The nanobody in this run covered a surface of helices and loops on a metallopeptidase family protein from Eubacteriales. The helices offered methionines, histidines and other mostly uncharged side chains, while the loops mixed aspartates with hydrophobic residues.

Target sequence, possibly a single domain of the protein: MMPDIDTFTAWTDEACERLPEIFFRDLNLGVVVSEDLKISPDAIDDDLFILGQYERSAMGKAIYIYYGSFMKMYSDYTDNEIKDMIYHVLKHEFTHHMEGLANFRDLEVEDEIQLARYKEMKKNDHK

Starting nanobody: QVQLQESGGGLVQPGGSLRLSCAASGTFFRMDAVGWYRQAPGKERELVASIIPNGKASYAESVEGRFTISRDNVKNTLYLQMNSLKPEDTAMYYCRDFFWDSWGQGTQVTVSS

Predicted starting complex, target first:
């Protein structure tokens, strides 16, 4: 049974709680669950989907998680598999945000960011 | 991050067949959309086949009916079966993981008499 968007949003919130607080520094627009189906510009038949996206704009910085894309991509997957992928997509998109933070933060913040990245990499090595 | 390594290219006559392989290392291969691109001399790289986690595959019109993309999630390997090869299929073939935006180094396919 595929989740509705409210359930998916709750799962996304749960995944965010697992991430280090430093990841959210300067992410003023937050993590936004969109109901959109986001089709990749590389798609042949509109069947290659974007799951998440880090955006920087004049309004600020946000990470979008595309509920519609998840539902099309993982229609045959279990709830736990979808939850795991949400967490992976978030970590991936936060990599782009962390690169931005590294460009104009002081040394103390950089050390915290590098430690957090290292810890997340070790988690991936064990899966 | 995922590392990708293509193999299986070579020289083949028109009408022949080749099977390309792309070995993936890293996490979550079975959760990723993956695909094959090709780049002929003097042309831009083009997507020829893709497959998403639920198993749905898509093909460029120029190869549909002749090429088959598949993957083995146990071996973490992506395949491209290429049949009825034509000289215009001559290109460097690359595999790509769309989630990590990762590319292999490529394998050359040459179709000539």
């Amino acid at each position: 049974m595929m989740p509705d968007i409210d359930t998916f949003t709750a799962w996304t919130d749960e995944a965010c709680e697992r991430l280090p607080e430093i990841f959210f520094r300067d992410l003023n627009l937050g993590v936004v669950v969109s109901e959109d189906l986001k089709i990749s510009p590389d798609a042949i038949d509109d069947d290659l989907f974007i799951l998440g996206q880090y955006e920087r704009s004049a309004m600020g910085k946000a990470i979008y998680i595309y509920y519609g894309s998840f539902m099309k991509m993982y229609s045959d997957y279990t709830d736990n598999e979808i939850k795991d992928m949400i967490y992976h997509v978030l970590k991936h998109e936060f990599t782009h945000h962390m690169e931005g933070l590294a460009n104009f933060r002081d040394l103390e913040v950089e050390d915290e960011i590098q430690l957090a990245r290292y810890k997340e990499m070790k988690k991936n090595d064990h899966k | 991050q995922v590392q990708l390594q293509e193999s299986g290219g070579g020289l083949v006559q028109p009408g022949g067949s080749l099977r390309l392989s792309c070995a993936a290392s890293g996490t979550f291969f079975r959760m990723d959309a993956v695909g094959w691109y090709r780049q002929a001399p003097g042309k831009e790289r083009e997507l020829v086949a893709s497959i998403i986690p639920n198993g749905k595959a898509s093909y460029a019109e120029s190869v549909e009916g002749r090429f088959t993309i598949s993957r083995d999630n146990v071996k973490n390997t992506l395949y491209l079966q290429m049949n009825s090869l034509k000289p215009e299929d001559t290109a460097m073939y690359y595999c790509r993981d769309f989630f990590w935006d990762s590319w292999g180094q490529g394998t050359q396919v040459t179709v000539s008499s």

Numbering runs sequentially along each chain and follows no antibody scheme. At the start, the nanobody's CDR1 lay against target Y74, Y77, E81 and M85. CDR2 reached from target M73 to the acidic loop around D47, and CDR3 met target L48 and the helix carrying H88 and H92.

Every structure and outcome here was computed, and none was confirmed by experiment. All replacements were in the nanobody, and each variant was compared with the baseline, the best design up to that point.

## Variant 1: F28E

F28, in CDR1, rested against target H88 and K127. With glutamate there, the nanobody was predicted to bind far more weakly. No reliable binding pose emerged, so the cause was uncertain, although an added negative charge may have suited this acidic target poorly.

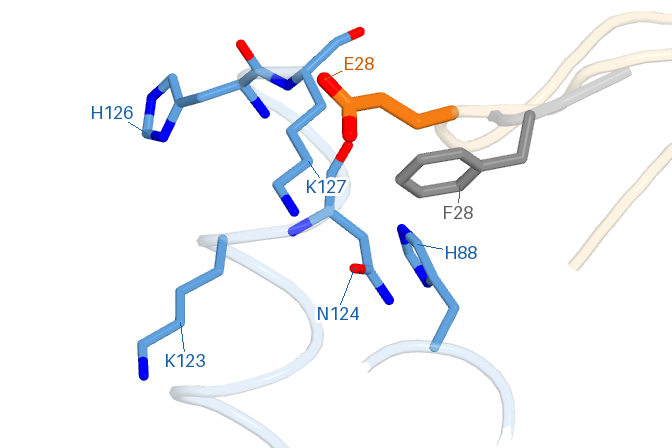
F28E overlaid on the baseline pose near target H88 and K127, with the old side chain gray, the new one orange and target residues blue. In every panel, a dashed line is a polar contact in that particular model; only those that persist from model to model count as bonds in the text.

## Variant 2: Y59L + F99R

Y59 in CDR2 only grazed target I44 and D45. F99 in CDR3 packed against target M85, H88, V89 and H92, and its backbone hydrogen-bonded to H92. The pair was expected to be a much weaker binder and could not be placed with confidence. Burying arginine's charge beside methionine and valine may have been costly, but Y59L could also have contributed.

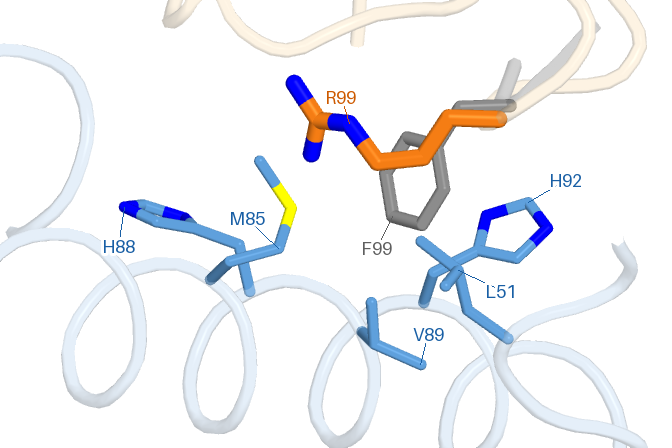
F99R with target L51, M85, H88, V89 and H92.

## Variant 3: F99H

This replacement exchanged the phenyl ring lying on target M85, H88, V89 and H92 for a smaller, more polar ring. Predicted binding was essentially unchanged, and the baseline stayed. H99 touched target L51 and M85 and kept the backbone hydrogen bond to H92, suggesting that the position did not strictly need phenylalanine.

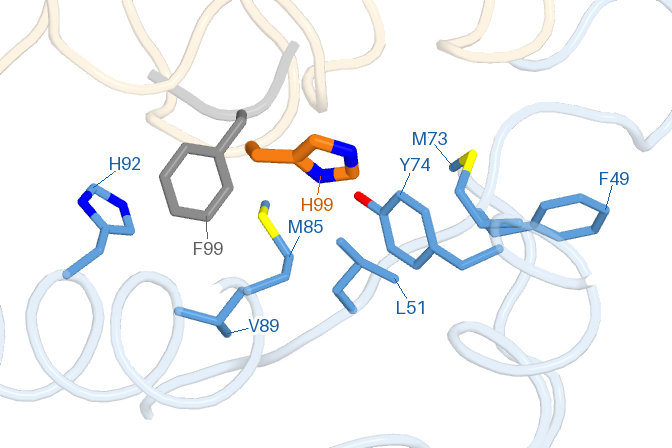
F99H among target L51, M85, V89 and H92.

## Variant 4: S58V

S58 in CDR2 sat against target I44 and hydrogen-bonded to D47. Valine was predicted to weaken binding sharply, and the complex had no dependable pose. Valine is only a little larger than serine but has no hydroxyl to offer an aspartate, which was a plausible cause.

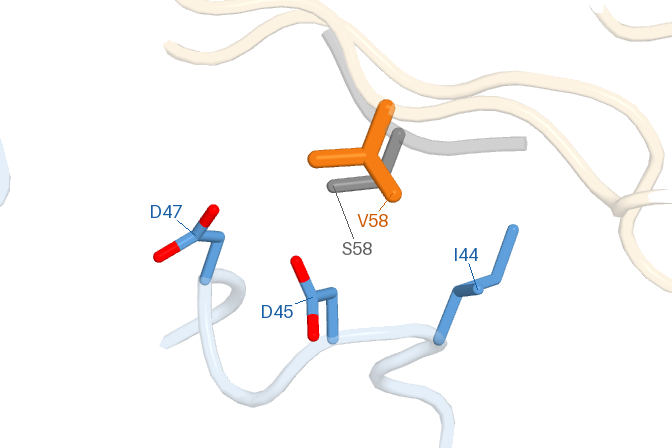
S58V beside target I44, D45 and D47.

## Variant 5: D32E + A33M

Both CDR1 residues made only marginal contact, D32 with target M85 and A33 with target L48 and M73. The variant was predicted to bind much more weakly, with no trustworthy pose. Both new side chains were longer and may have crowded the interface or distorted the loop, though their effects could not be separated.

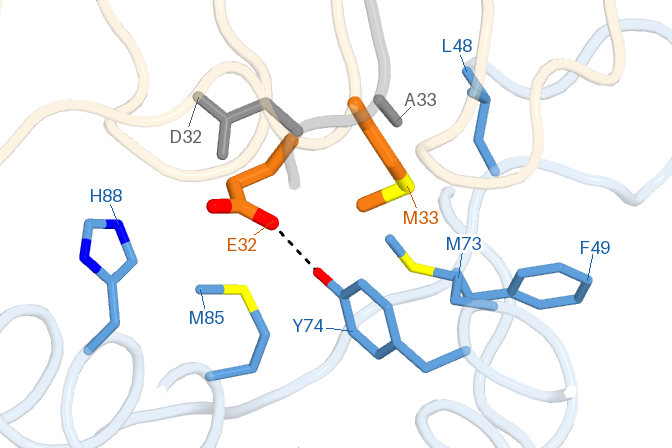
D32E and A33M near target L48, M73 and M85.

## Variant 6: K56T

K56 in CDR2 made only glancing contact with target D47. The threonine variant was predicted to bind more tightly and became the baseline. T56 packed against D47, although the hydrogen bond from the nanobody's framework Y37 to target D42 disappeared. Lysine beside aspartate looks attractive, but this one had formed no salt bridge, and a short, less flexible side chain probably fitted the loop better.

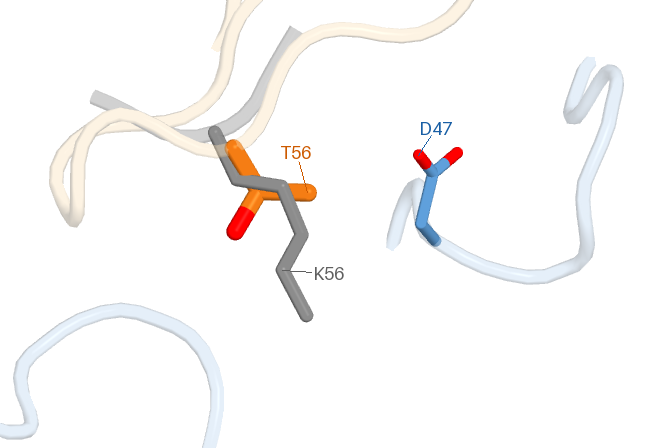
K56T next to target D47.

## Variant 7: M31L + W100E

M31 in CDR1 nestled among target Y74, Y77, E81 and M85, with a backbone hydrogen bond to Y74. W100 in CDR3 leaned on target H92. Together, the replacements were predicted to weaken binding greatly, and no convincing pose was found. Branched leucine may have fitted poorly where flexible methionine had lain, or glutamate may have been a poor substitute for a broad aromatic ring.

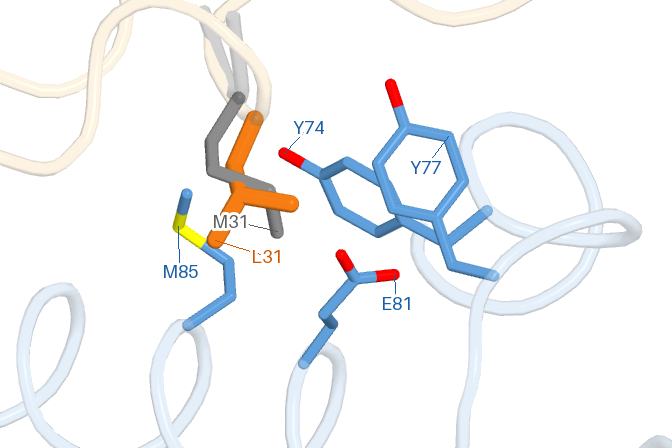
M31L with target Y74, Y77, E81 and M85.

## Variant 8: F28S + A57I

In the baseline, F28 touched target H88, while A57 in CDR2 just brushed target D47. This variant was expected to be a stronger binder, and both replacements were carried forward.

S28 had no lasting contact with the target, I57 still only brushed D47, and the nanobody's Y37 regained its hydrogen bond to target D42. These contacts did not reveal which replacement helped. They did show that the ring at 28 was dispensable here, so its loss alone probably did not account for F28E.

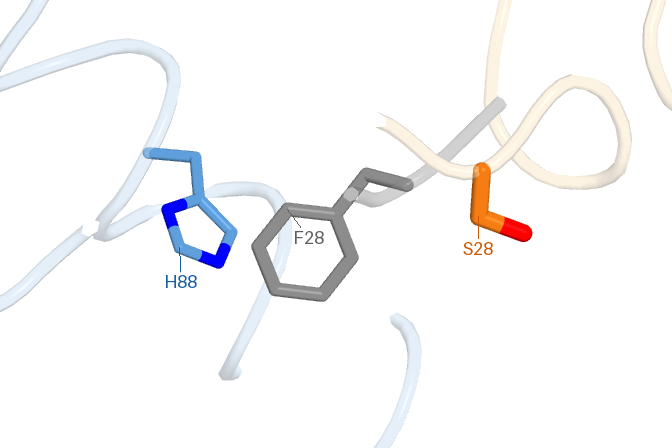
F28S near target H88.

## Variant 9: F99I

F99 now lay against target M85, V89 and H92. Isoleucine was predicted to strengthen binding, and it joined the baseline. I99 packed on target L51, while the nanobody's neighboring W100 gained contact with target M85 and V89. The smaller side chain apparently left room for tryptophan to spread over the helix. Histidine had also reached L51 without a gain, so isoleucine's nonpolar, branched shape probably mattered too.

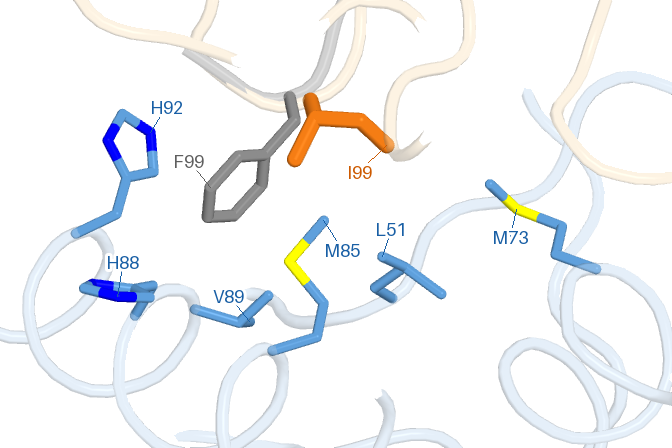
F99I with target L51, M85, V89 and H92.

## Variant 10: S28F + D32G

S28 had no steady partner on the target, and D32 lightly touched target M85. A much weaker binder was expected from this combination. The restored F28 met target H88 again, but G32 made no stable contact, and the nanobody's P53 lost its backbone hydrogen bond to target Y77. Glycine may have loosened CDR1 and disturbed the adjacent CDR2, although the returning phenylalanine could have shared the blame.

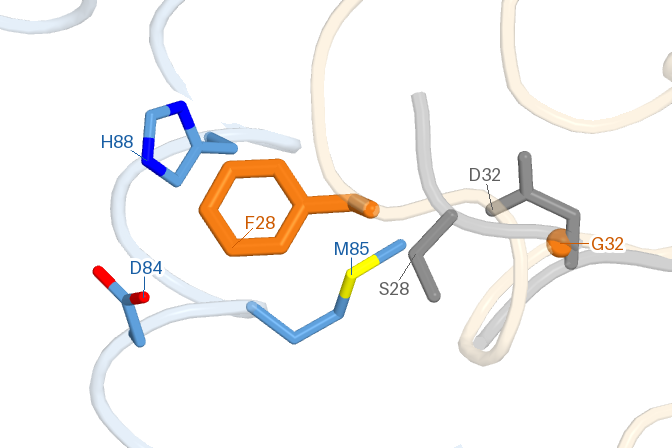
S28F and D32G near target D84, M85 and H88.

## Variant 11: R30I + W100H

R30 in CDR1 formed a salt bridge with target E81, lay against target Y77 and hydrogen-bonded to it through the backbone. W100 covered target M85, H88, V89 and H92. The variant was predicted to bind far more weakly, and its placement was unreliable. Isoleucine could not form the salt bridge, and histidine offered much less surface than tryptophan, so either loss could have been responsible.

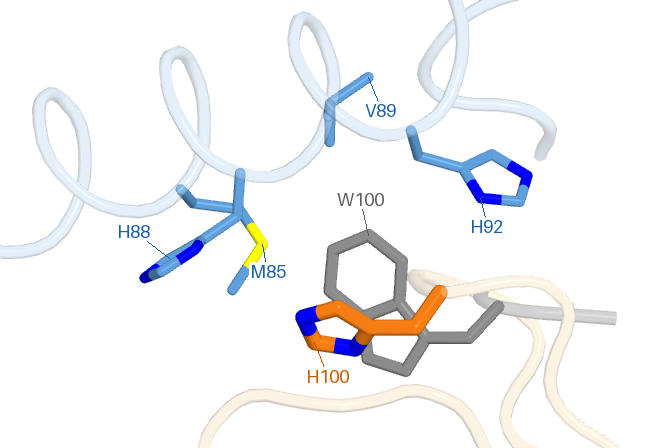
W100H against target M85, H88, V89 and H92.

## Variant 12: D32N

D32, at the fringe of target M85, was exchanged for its uncharged counterpart. The replacement was predicted to weaken binding. N32 touched M85 just as lightly, but the nanobody's W100 lost contact with target M85 and V89. Aspartate may therefore have acted indirectly, holding the nanobody's loops in shape. That would also fit the variants containing D32E and D32G.

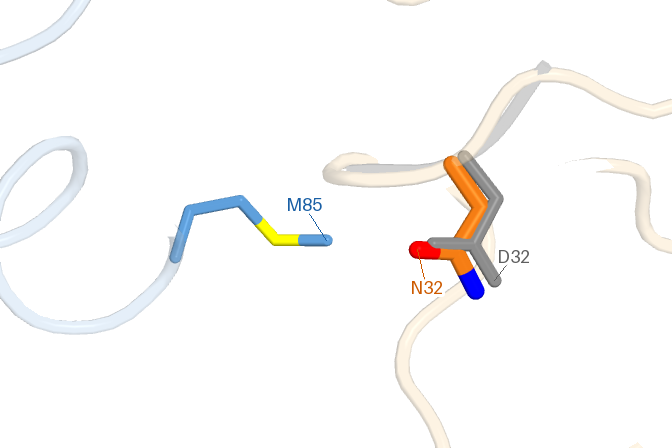
D32N beside target M85.

## Variant 13: P53V

P53 in CDR2 was tucked against target M73, Y74 and Y77, and its backbone hydrogen-bonded to Y77. With valine, the nanobody was expected to be a far weaker binder, and no pose could be trusted. Proline restrains the backbone and packs well against aromatic rings, so similar size and hydrophobicity were probably not enough to replace it.

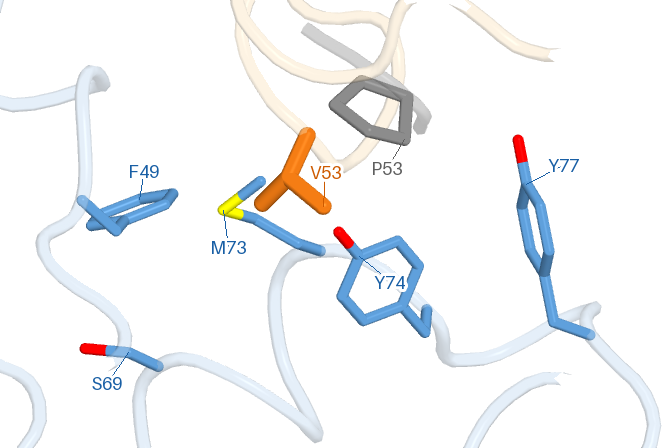
P53V overlaid on the baseline pose near target M73, Y74 and Y77.

## Variant 14: S58L + D101I

By this point S58 hydrogen-bonded to both target D45 and D47 while resting on I44. D101 in CDR3 skimmed target H92. The two replacements were predicted to weaken binding substantially.

L58 touched I44, D45 and D47 but made no hydrogen bonds, and I101 had no consistent target contact. The nanobody also lost the Y37 bond to target D42 and the T56 contact with D47. Leucine probably unsettled the fit along the acidic loop, though D101I was not tested separately.

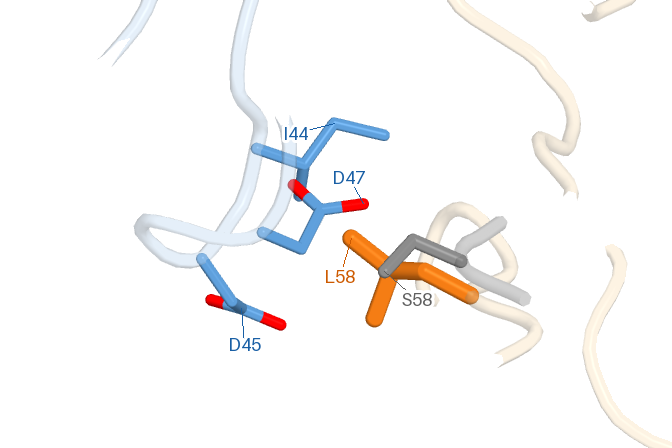
S58L with target I44, D45 and D47.

## Variant 15: S58F

Here the serine that touched target I44 and bonded to D45 and D47 was replaced on its own. Phenylalanine was predicted to make the nanobody bind much more weakly. F58 lay against I44 and D45 without hydrogen bonds, and the nanobody's Y37 and T56 again lost their contacts with target D42 and D47. A change at 58 was thus enough to cause those losses, probably by putting nonpolar bulk where the aspartates had met a hydroxyl.

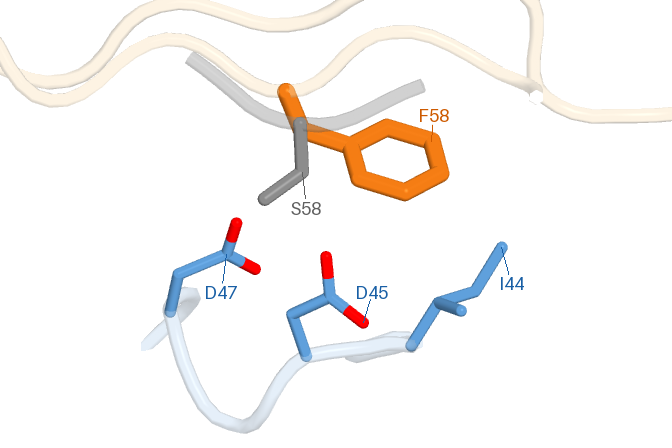
S58F with target I44, D45 and D47.

## Variant 16: R30Y + F98Q

R30 paired with target E81 and lay along Y77, while F98 in CDR3 packed against target L48. The variant was expected to be a considerably weaker binder.

Y30 kept the contacts with Y77 but replaced the salt bridge to E81 with a hydrogen bond. Q98 still touched L48 and added a hydrogen bond to the backbone of target F49, and the nanobody's Y37 gained packing against target D42. The new contacts apparently did not repay the loss of a charge pair, a hydrophobic ring, or both.

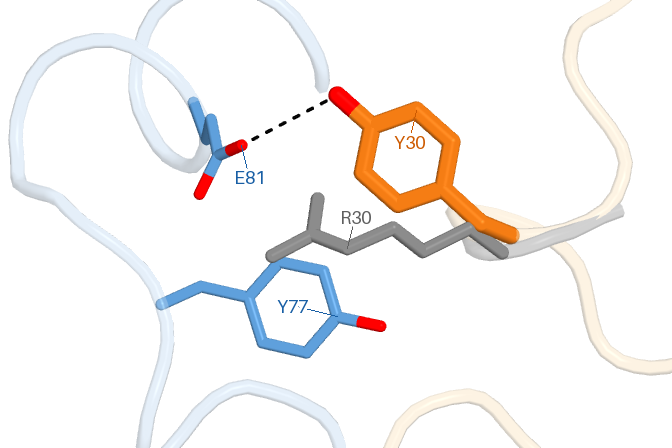
R30Y beside target Y77 and E81.

## Variant 17: I57L + W100T

I57 was only in marginal contact with target D47, whereas W100 spanned target M85, H88, V89 and H92. This variant was predicted to bind more weakly. L57 stayed as peripheral as before, and T100 merely grazed H88 and H92, while the nanobody's I52 picked up contact with target M73. Lost coverage of the helix was the likelier cause, although neither replacement was isolated.

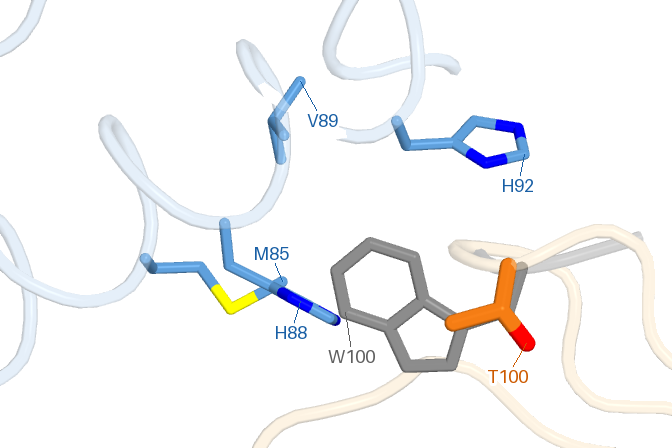
W100T facing target M85, H88, V89 and H92.

## Variant 18: R30Q + S58G

R30 held target E81 and Y77, and S58 engaged target I44, D45 and D47. Replacing both was predicted to weaken binding severely, leaving no credible pose. Glutamine removed the positive charge and glycine removed the hydroxyl. Either could have mattered, but since glycine adds no bulk, the result was consistent with position 58 needing a hydrogen-bond donor as well as small size.

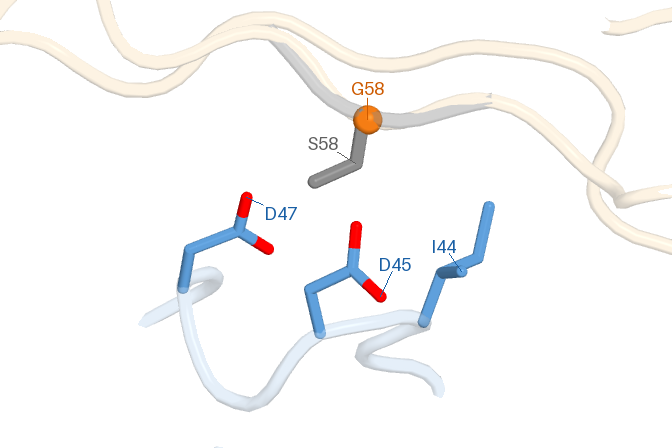
S58G overlaid on the baseline pose near target I44, D45 and D47.

## The final design and what the target wants

The best design was variant 9, which carried F28S + K56T + A57I + F99I. It had a confidently modelled interface and was predicted to bind far more tightly than the starting nanobody.

Final nanobody: QVQLQESGGGLVQPGGSLRLSCAASGTSFRMDAVGWYRQAPGKERELVASIIPNGTISYAESVEGRFTISRDNVKNTLYLQMNSLKPEDTAMYYCRDFIWDSWGQGTQVTVSS

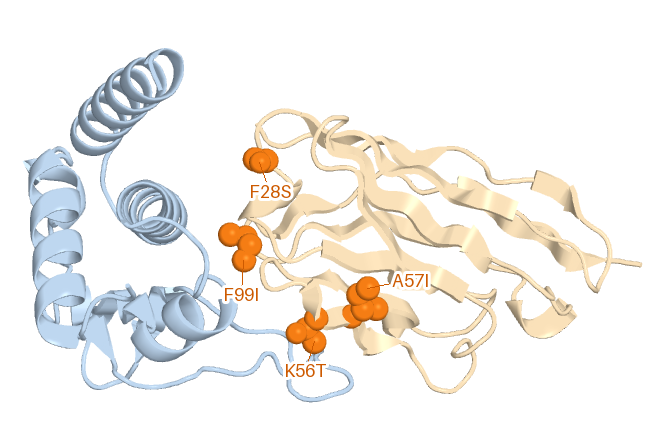
The whole final complex, with the target pale blue, the nanobody pale orange and side chains that differ from the start shown as orange spheres.

Along the target's acidic loop, the predictions favored short hydroxyl side chains on the nanobody: S58 to hydrogen-bond with D45 and D47, and T56 to sit against D47. The nanobody's Y37 and R96 added a hydrogen bond and a salt bridge to target D42.

Around target M73, Y74, Y77 and E81, they favored the nanobody's rigid P53, flexible hydrophobic M31 and positively charged R30. On the remaining hydrophobic surface, they favored compact I99 against target L51, a broad W100 over target M85, H88, V89 and H92, and F98 on target L48. The evidence for R30, M31, F98 and W100 was less direct, because each was replaced only alongside another residue.

The predictions argued against nonpolar side chains at nanobody position 58, glutamate at 28 and valine at 53, and more tentatively against charge at 99 or a smaller residue at 100. They also favored keeping D32, which scarcely touched the target but may have supported the loops that did.